The target is a GGDEF domain-containing protein from Bacillaceae, and the sequence used here may be just one domain of it. The site is a largely hydrophobic surface where a helix lies beside a strand, with polar and charged residues around the rim.

Target sequence: MKIYDEGIFLSHLELEIAKSKRFGYPFSLLVIKAVNPQSHTIALLNSILTANYRSTDLLAQLDNNTYVVLLNGTDEENAQKYLSRLIRKAVSENEIPIVAAITGFEEEDTKNKIMERLMEKMK

Starting nanobody (VHH): QVQLQESGGGLVQAGGSLRLSCAVSGIISSINVMYWYRQAPGKQRELVAIIFSSGFTDYADSAKGRFTISRDNTKNTVYLQMDNLKPEDTAVYYCNAPTPEGQYWGQGTQVTVSS

Backbone model:
């Protein structure tokens, strides 16, 4: 199971935006940040994320404690259900405190616009 | 920084209700999610409810259908309405606010449910 870097993620996101505009299917972005993590906490979060990773999704790490997921074929409502499952595993079962945000794809999005919208929700 | 203070705990008969409050003070603009946890004697602390600034909520299976988390942004307060209380709900209840820079906890409020 692979966690990509930011550059690869952004390249895939640009392609996904083009595909979604052409073919009209939804996707959502999810960002997760572990709060004040220790190294064992990061390893556990990696395990939780990769265990819940669907083959059509893209998982990337933006920095030491921040992850982004592209949820292919998933509107914002269903992305919230996915996030709820992750929260239960990270926070409830493993005591990993996280902050998270979601945005769905919008027709006028560019790569920069959707990423900026996502990251502003983390502020 | 951020300070959290719980209130509203107490002794209640089984089947009764309580409303817990978590008053938030300080720099609250960086708080996008709030949690309620509980810890019974000799047990691990467990998540009870989650509320995001977006209004999204979620609950532990033990709380679903009986507890409601809500927030009042004008009062900077998060609530946990607990209905149909059971003796197994007896615990110290804590609110928690993780932020990108750190996490904050309240001191806890005791809830005791008698049979």

All structures and effects on binding here are computational predictions, not measurements. Residues are numbered sequentially along each chain, not by an antibody scheme.

In the starting model, the binder's CDR2 lays Ile50, Phe52 and Phe56 along the target helix, while its Asp58 hydrogen-bonds to target Ser84. From the framework, binder Asp61 forms a salt bridge with target Arg88, and binder Tyr37 and Leu47 meet target Val91. Binder Tyr35 in CDR1 reaches both helix and strand, and CDR3 rests against target Pro97 and Val99.

I50L+F52N is predicted to weaken binding greatly. In the starting design, binder Ile50 and Phe52 both lie against target Ile87, with Phe52 also covering target Leu83. The variant cannot be placed reliably on the target. A small polar amide is probably a poor substitute for a ring on this aliphatic patch, though the two changes are not separated. The starting design remains the running best.

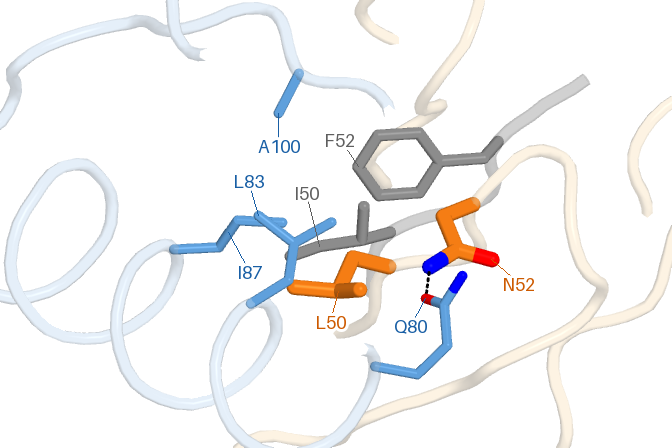
I50L+F52N beside target Gln80, Leu83, Ile87 and Ala100, with old side chains in gray, new ones in orange and target residues in blue. In every panel, a dashed line is a polar contact in that particular model; the text counts only contacts that most of the models share.

The predicted consequence of S30Y+T99W is weakened binding. Binder Ser30 in CDR1 only grazes target Lys123, as binder Thr99 in CDR3 does target Val35 and Val99. Large aromatics could in principle fill out such loose contacts, but this design has no dependable pose to show where they go or which one hurts. Neither is kept.

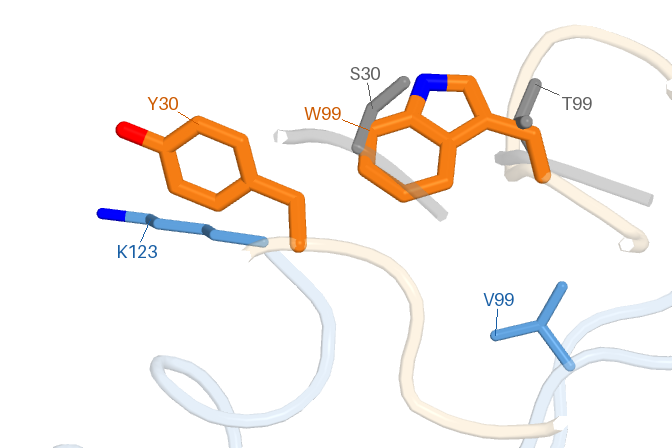
S30Y+T99W with target Val99 and Lys123.

Against the running best, the F52K variant is predicted to bind far more weakly. It gives up the binder ring that covers target Leu83 and Ile87, and its docking becomes uncertain. Because this change stands alone, it points to position 52 itself: lysine likely brings a charge to a surface that cannot compensate for burying it. Phe52 stays.

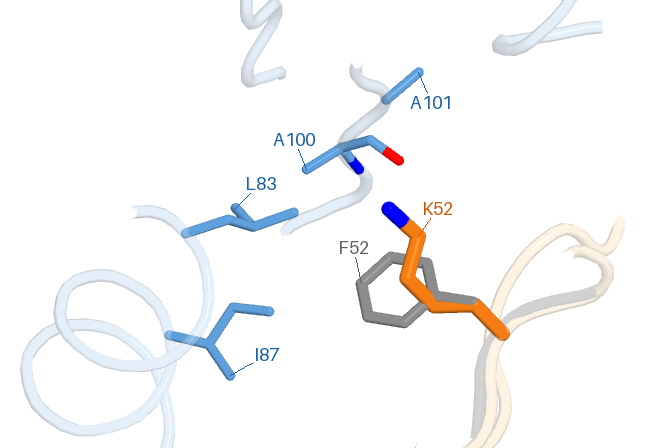
F52K laid onto the earlier design's pose, near target Leu83, Ile87 and Ala100.

V33L+Y35K sharply weakens predicted binding and is dropped. In CDR1, binder Val33 makes only light contact with target Ile98, whereas binder Tyr35 presses on target Val91 and hydrogen-bonds to the Ile98 backbone. No convincing complex emerges for the variant. Lysine is unlikely to do both of the tyrosine's jobs, although the larger leucine may also contribute.

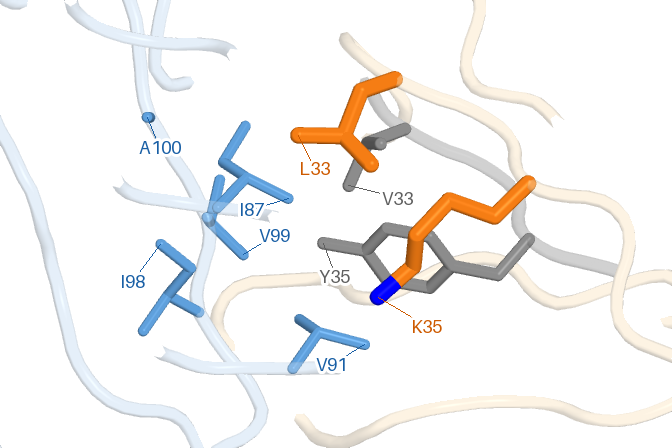
V33L+Y35K among target Ile87, Val91, Ile98 and Val99.

For N32V+T99W, the computed consequence is weaker binding, so the running best stands. Binder Asn32 in CDR1 sits loosely by target Val99, Ala100, Lys121 and Met122, and valine removes its hydrogen-bonding amide. The new contacts cannot be read with confidence. Both designs carrying Trp99 fare worse, which casts suspicion on that bulky side chain without isolating it.

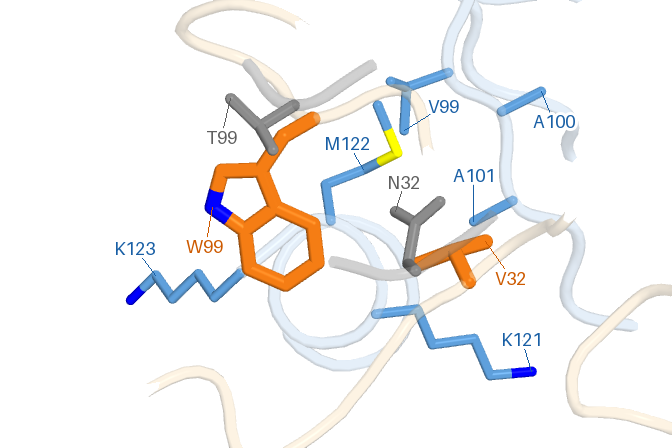
N32V+T99W near target Val99, Ala100, Lys121 and Met122.

Compared with the running best, the N32D+Q103I variant is expected to bind more weakly. It puts a charge at binder position 32 and replaces binder Gln103, which leans on target Pro97, with a branched hydrocarbon. Aspartate cannot donate hydrogen bonds as asparagine does, but without a trustworthy pose the cause remains open. Both changes are discarded.

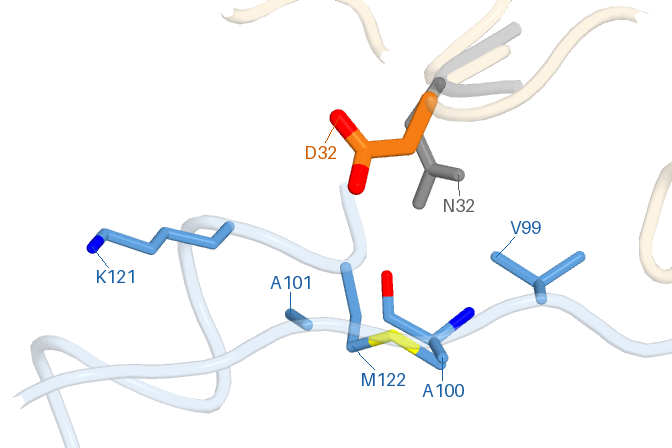
N32D laid onto the earlier design's pose, near target Val99, Ala100, Lys121 and Met122.

E101D has essentially no effect on predicted binding. This binder CDR3 residue skims target Asn36 both before and after. Shortening the side chain while keeping its charge seems to matter little at so light a contact, and the running best retains Glu101.

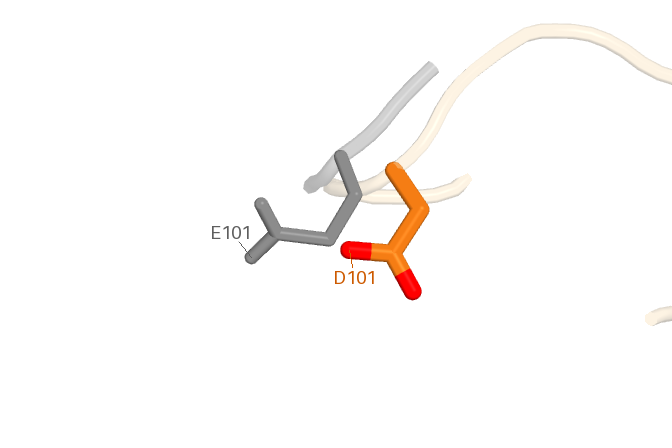
E101D, with no target residue close enough to be drawn.

The modelled consequence of P98L+Q103E is greatly strengthened binding, and this design becomes the running best. Binder Pro98 rests on target Val99 alone, whereas Leu98 reaches target Val35, Pro97, Ile98 and Val99. Binder Glu103 sits more loosely on target Pro97 than the glutamine does and brushes target Val35 and Asn36. Elsewhere, binder Asn32 gains a hydrogen bond to the backbone of target Met122, binder Phe56 picks up target Leu83, and binder Tyr37 leaves target Val91. Leucine filling a hydrophobic patch is the likeliest explanation, but neither change is tested alone, so the credit belongs to the pair.

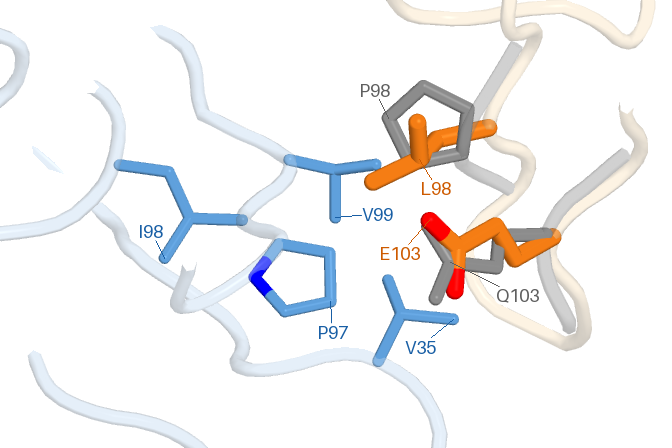
P98L+Q103E with target Val35, Pro97, Ile98 and Val99.

Set against this new running best, the V33T variant is predicted to bind much more weakly. Binder Val33 now sits against target Val99, while threonine only grazes that residue and target Ile98. The two side chains are almost the same shape, so the loss plausibly comes from putting a hydroxyl where a methyl meets nonpolar surface. Val33 is retained.

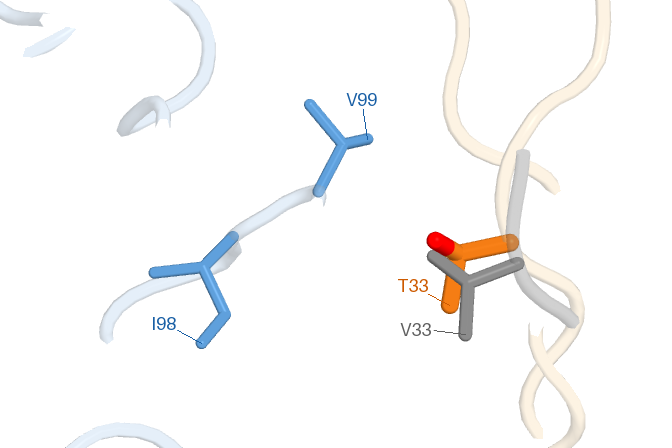
V33T beside target Ile98 and Val99.

V33I weakens modelled binding severely and is not kept. Isoleucine makes only glancing contact with target Ile87, Val99 and Ala100. Binder Tyr37 regains target Val91, but binder Asn32 loses its bond to target Met122, and binder Phe52 and Phe56 lose target Ala100 and Leu83, respectively. The extra carbon appears to shift the surrounding interface. Together with V33T, this suggests that position 33 is sensitive to both size and polarity.

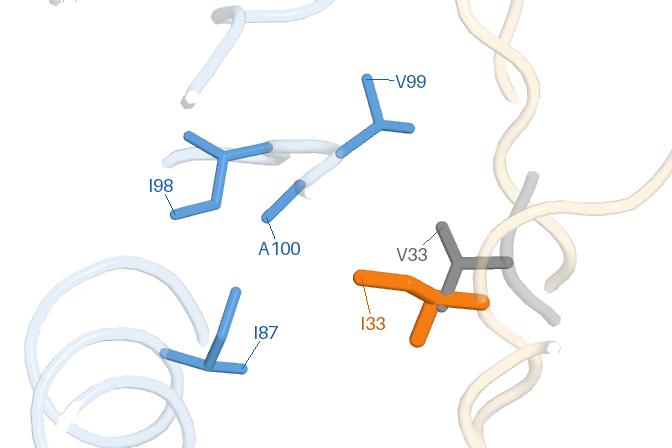
V33I among target Ile87, Ile98, Val99 and Ala100.

The expected consequence of L98F is much weaker binding. Binder Leu98 nestles among target Val35, Pro97, Ile98 and Val99, and with phenylalanine the binder has no well-defined placement. Hydrophobicity alone seems insufficient here, perhaps because a broad, rigid ring cannot fit where the branched leucine does. Leu98 stays.

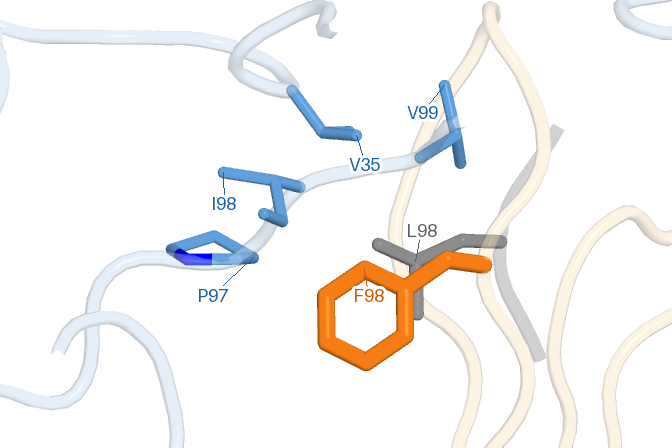
L98F with target Val35, Pro97, Ile98 and Val99.

Relative to the running best, the Y35E+F52K variant binds far more weakly in the prediction and is set aside. It removes binder Tyr35 from target Val91 and the Ile98 backbone, and binder Phe52 from target Leu83, Ile87 and Ala100. No reliable arrangement results. F52K is already damaging by itself in the starting design, so this says little about Y35E alone.

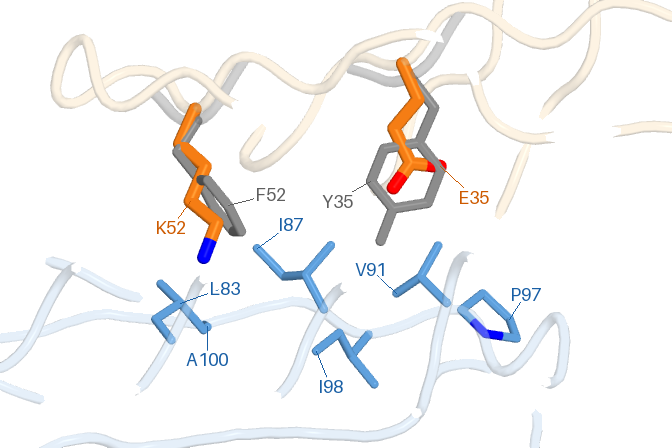
Y35E+F52K laid onto the earlier design's pose, near target Leu83, Ile87, Val91 and Ile98.

I50V+F56L weakens computed binding. The shorter binder Val50 keeps only a faint touch on target Ile87, while binder Leu56 still meets target Gln80 and Leu83. Binder Asp58 trades its hydrogen bond to target Ser84 for a salt bridge with target Arg88. Binder Pro100 gains contact with target Met122 and a hydrogen bond from its own backbone to target Lys33. These additions apparently do not make up for trimming two hydrophobic side chains, and neither change is carried forward.

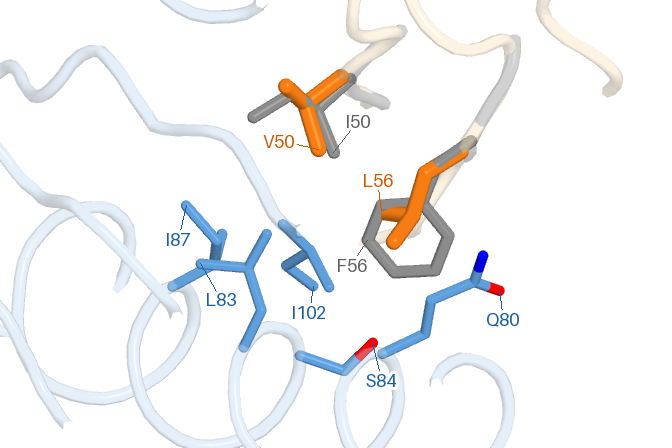
I50V+F56L along target Gln80, Leu83, Ser84 and Ile87.

With T99D, the predicted consequence is preserved binding. Threonine and aspartate at this binder position both just reach target Val35 and Val99. The new charge is probably tolerated because the side chain is little buried. With no clear gain, Thr99 remains.

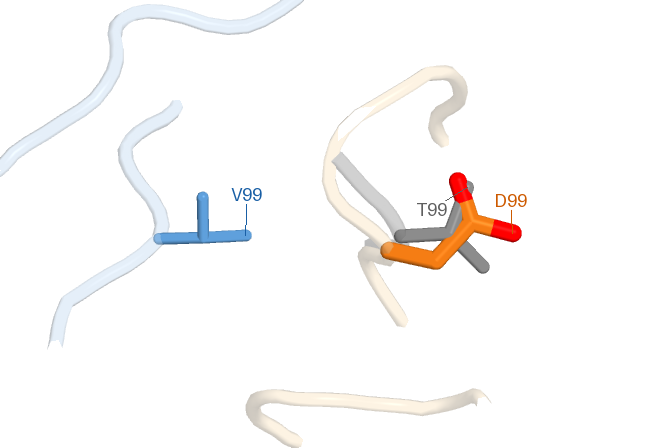
T99D beside target Val99.

Versus the running best, the F56L variant is modelled as the weaker binder. Binder Phe56 lies against target Gln80 and Leu83; leucine keeps Gln80 but exchanges Leu83 for target Ile102. This change could therefore account for the loss with I50V+F56L, leaving the effect of Val50 unresolved. Since Leu56 does reach Leu83 in that design, the ring's broad face may matter more than any one contact. Phe56 is kept.

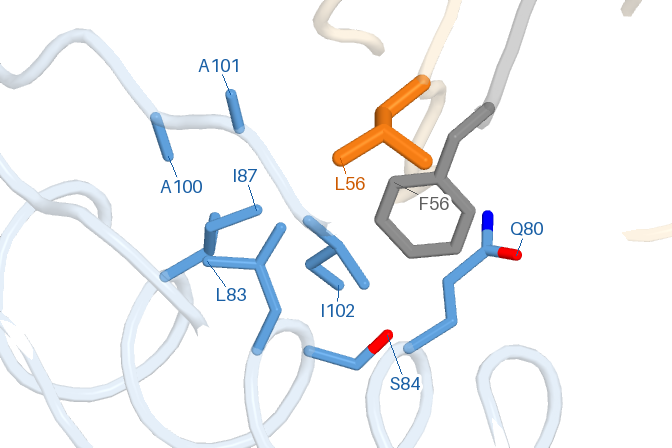
F56L near target Gln80, Leu83, Ser84 and Ile102.

Y35A+E103Y is predicted to weaken binding by a wide margin, leaving the running best unchanged. Alanine strips binder position 35 of both the ring on target Val91 and the hydroxyl that can bond to the target Ile98 backbone. Binder Glu103 has only light contacts to lose, with target Val35, Asn36 and Pro97. The variant's pose is too uncertain to interpret, but losing Tyr35 is the more plausible cause.

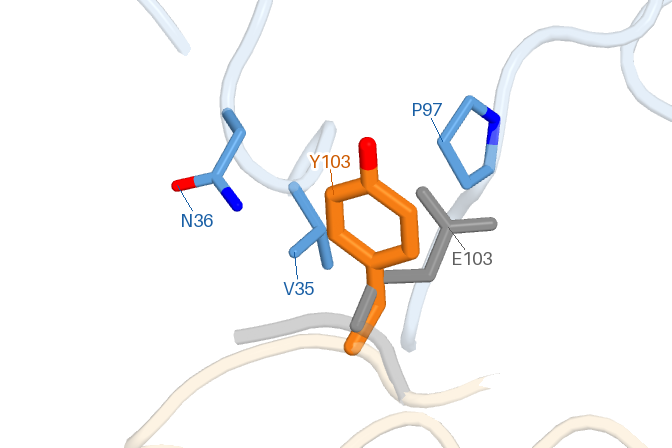
E103Y laid onto the earlier design's pose, near target Val35, Asn36 and Pro97.

The computed consequence of G102N is strengthened binding, making this design the running best. Binder position 102 in CDR3 only brushes target Val35 and Asn36 with either residue, so its own contacts do not explain the gain. The backbone of neighbouring binder Glu101, however, gains a hydrogen bond to target Asn36. Replacing a flexible glycine may settle the loop into a shape that allows this bond.

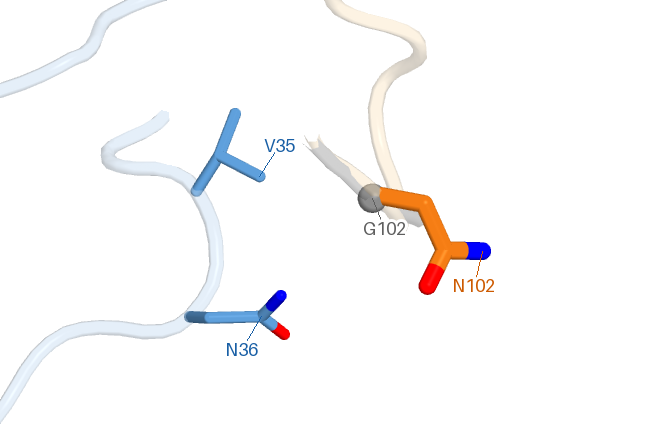
G102N beside target Val35 and Asn36.

The best design overall carries P98L+G102N+Q103E. It is predicted to bind far better than the starting nanobody, with moderate confidence in the modelled interface.

Final sequence: QVQLQESGGGLVQAGGSLRLSCAVSGIISSINVMYWYRQAPGKQRELVAIIFSSGFTDYADSAKGRFTISRDNTKNTVYLQMDNLKPEDTAVYYCNALTPENEYWGQGTQVTVSS

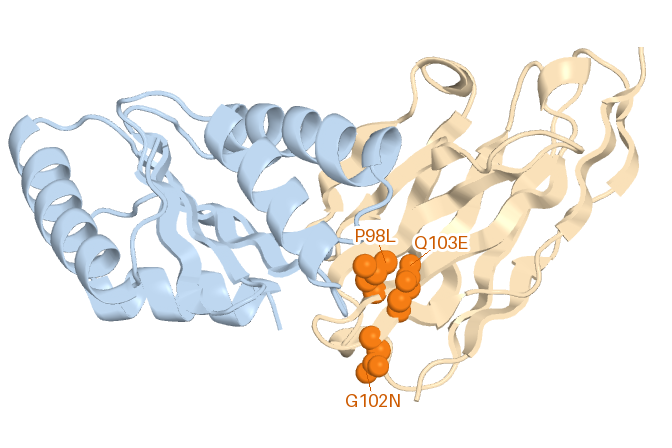
The whole final complex, with the target in pale blue, the binder in pale orange and side chains that differ from the start as orange spheres.

The predictions favor a binder that covers the target's helix and strand with closely fitted hydrophobic side chains. On the helix, that means aromatic rings at binder positions 52 and 56, over target Gln80, Leu83 and Ile87, with binder Ile50 alongside. On the strand, it means valine at binder position 33 against target Val99, and leucine at 98, introduced together with Glu103, in the patch around target Val35 and Pro97. Binder Tyr35 links the two surfaces, and every design lacking it fares far worse, though always with a second change.

Polar contacts surround this core in the final model. Binder Asn32 bonds to the backbone of target Ala100 and Met122, and binder Asp58 to target Ser84. Binder Asp61 and Glu101 pair with target Arg88 and Lys33, respectively, and asparagine is favored over glycine at binder position 102. Binder Lys64 lies near the like-charged target Arg88, a possible liability that remains untested.

Aspartate is tolerated at binder positions 99 and 101 without clear benefit. The predictions argue against lysine at 52, leucine at 56, phenylalanine at 98 and even a slightly larger or more polar residue at 33. On the weaker evidence of paired changes, they also discourage replacing binder Tyr35 or Asn32, or putting tryptophan at 99.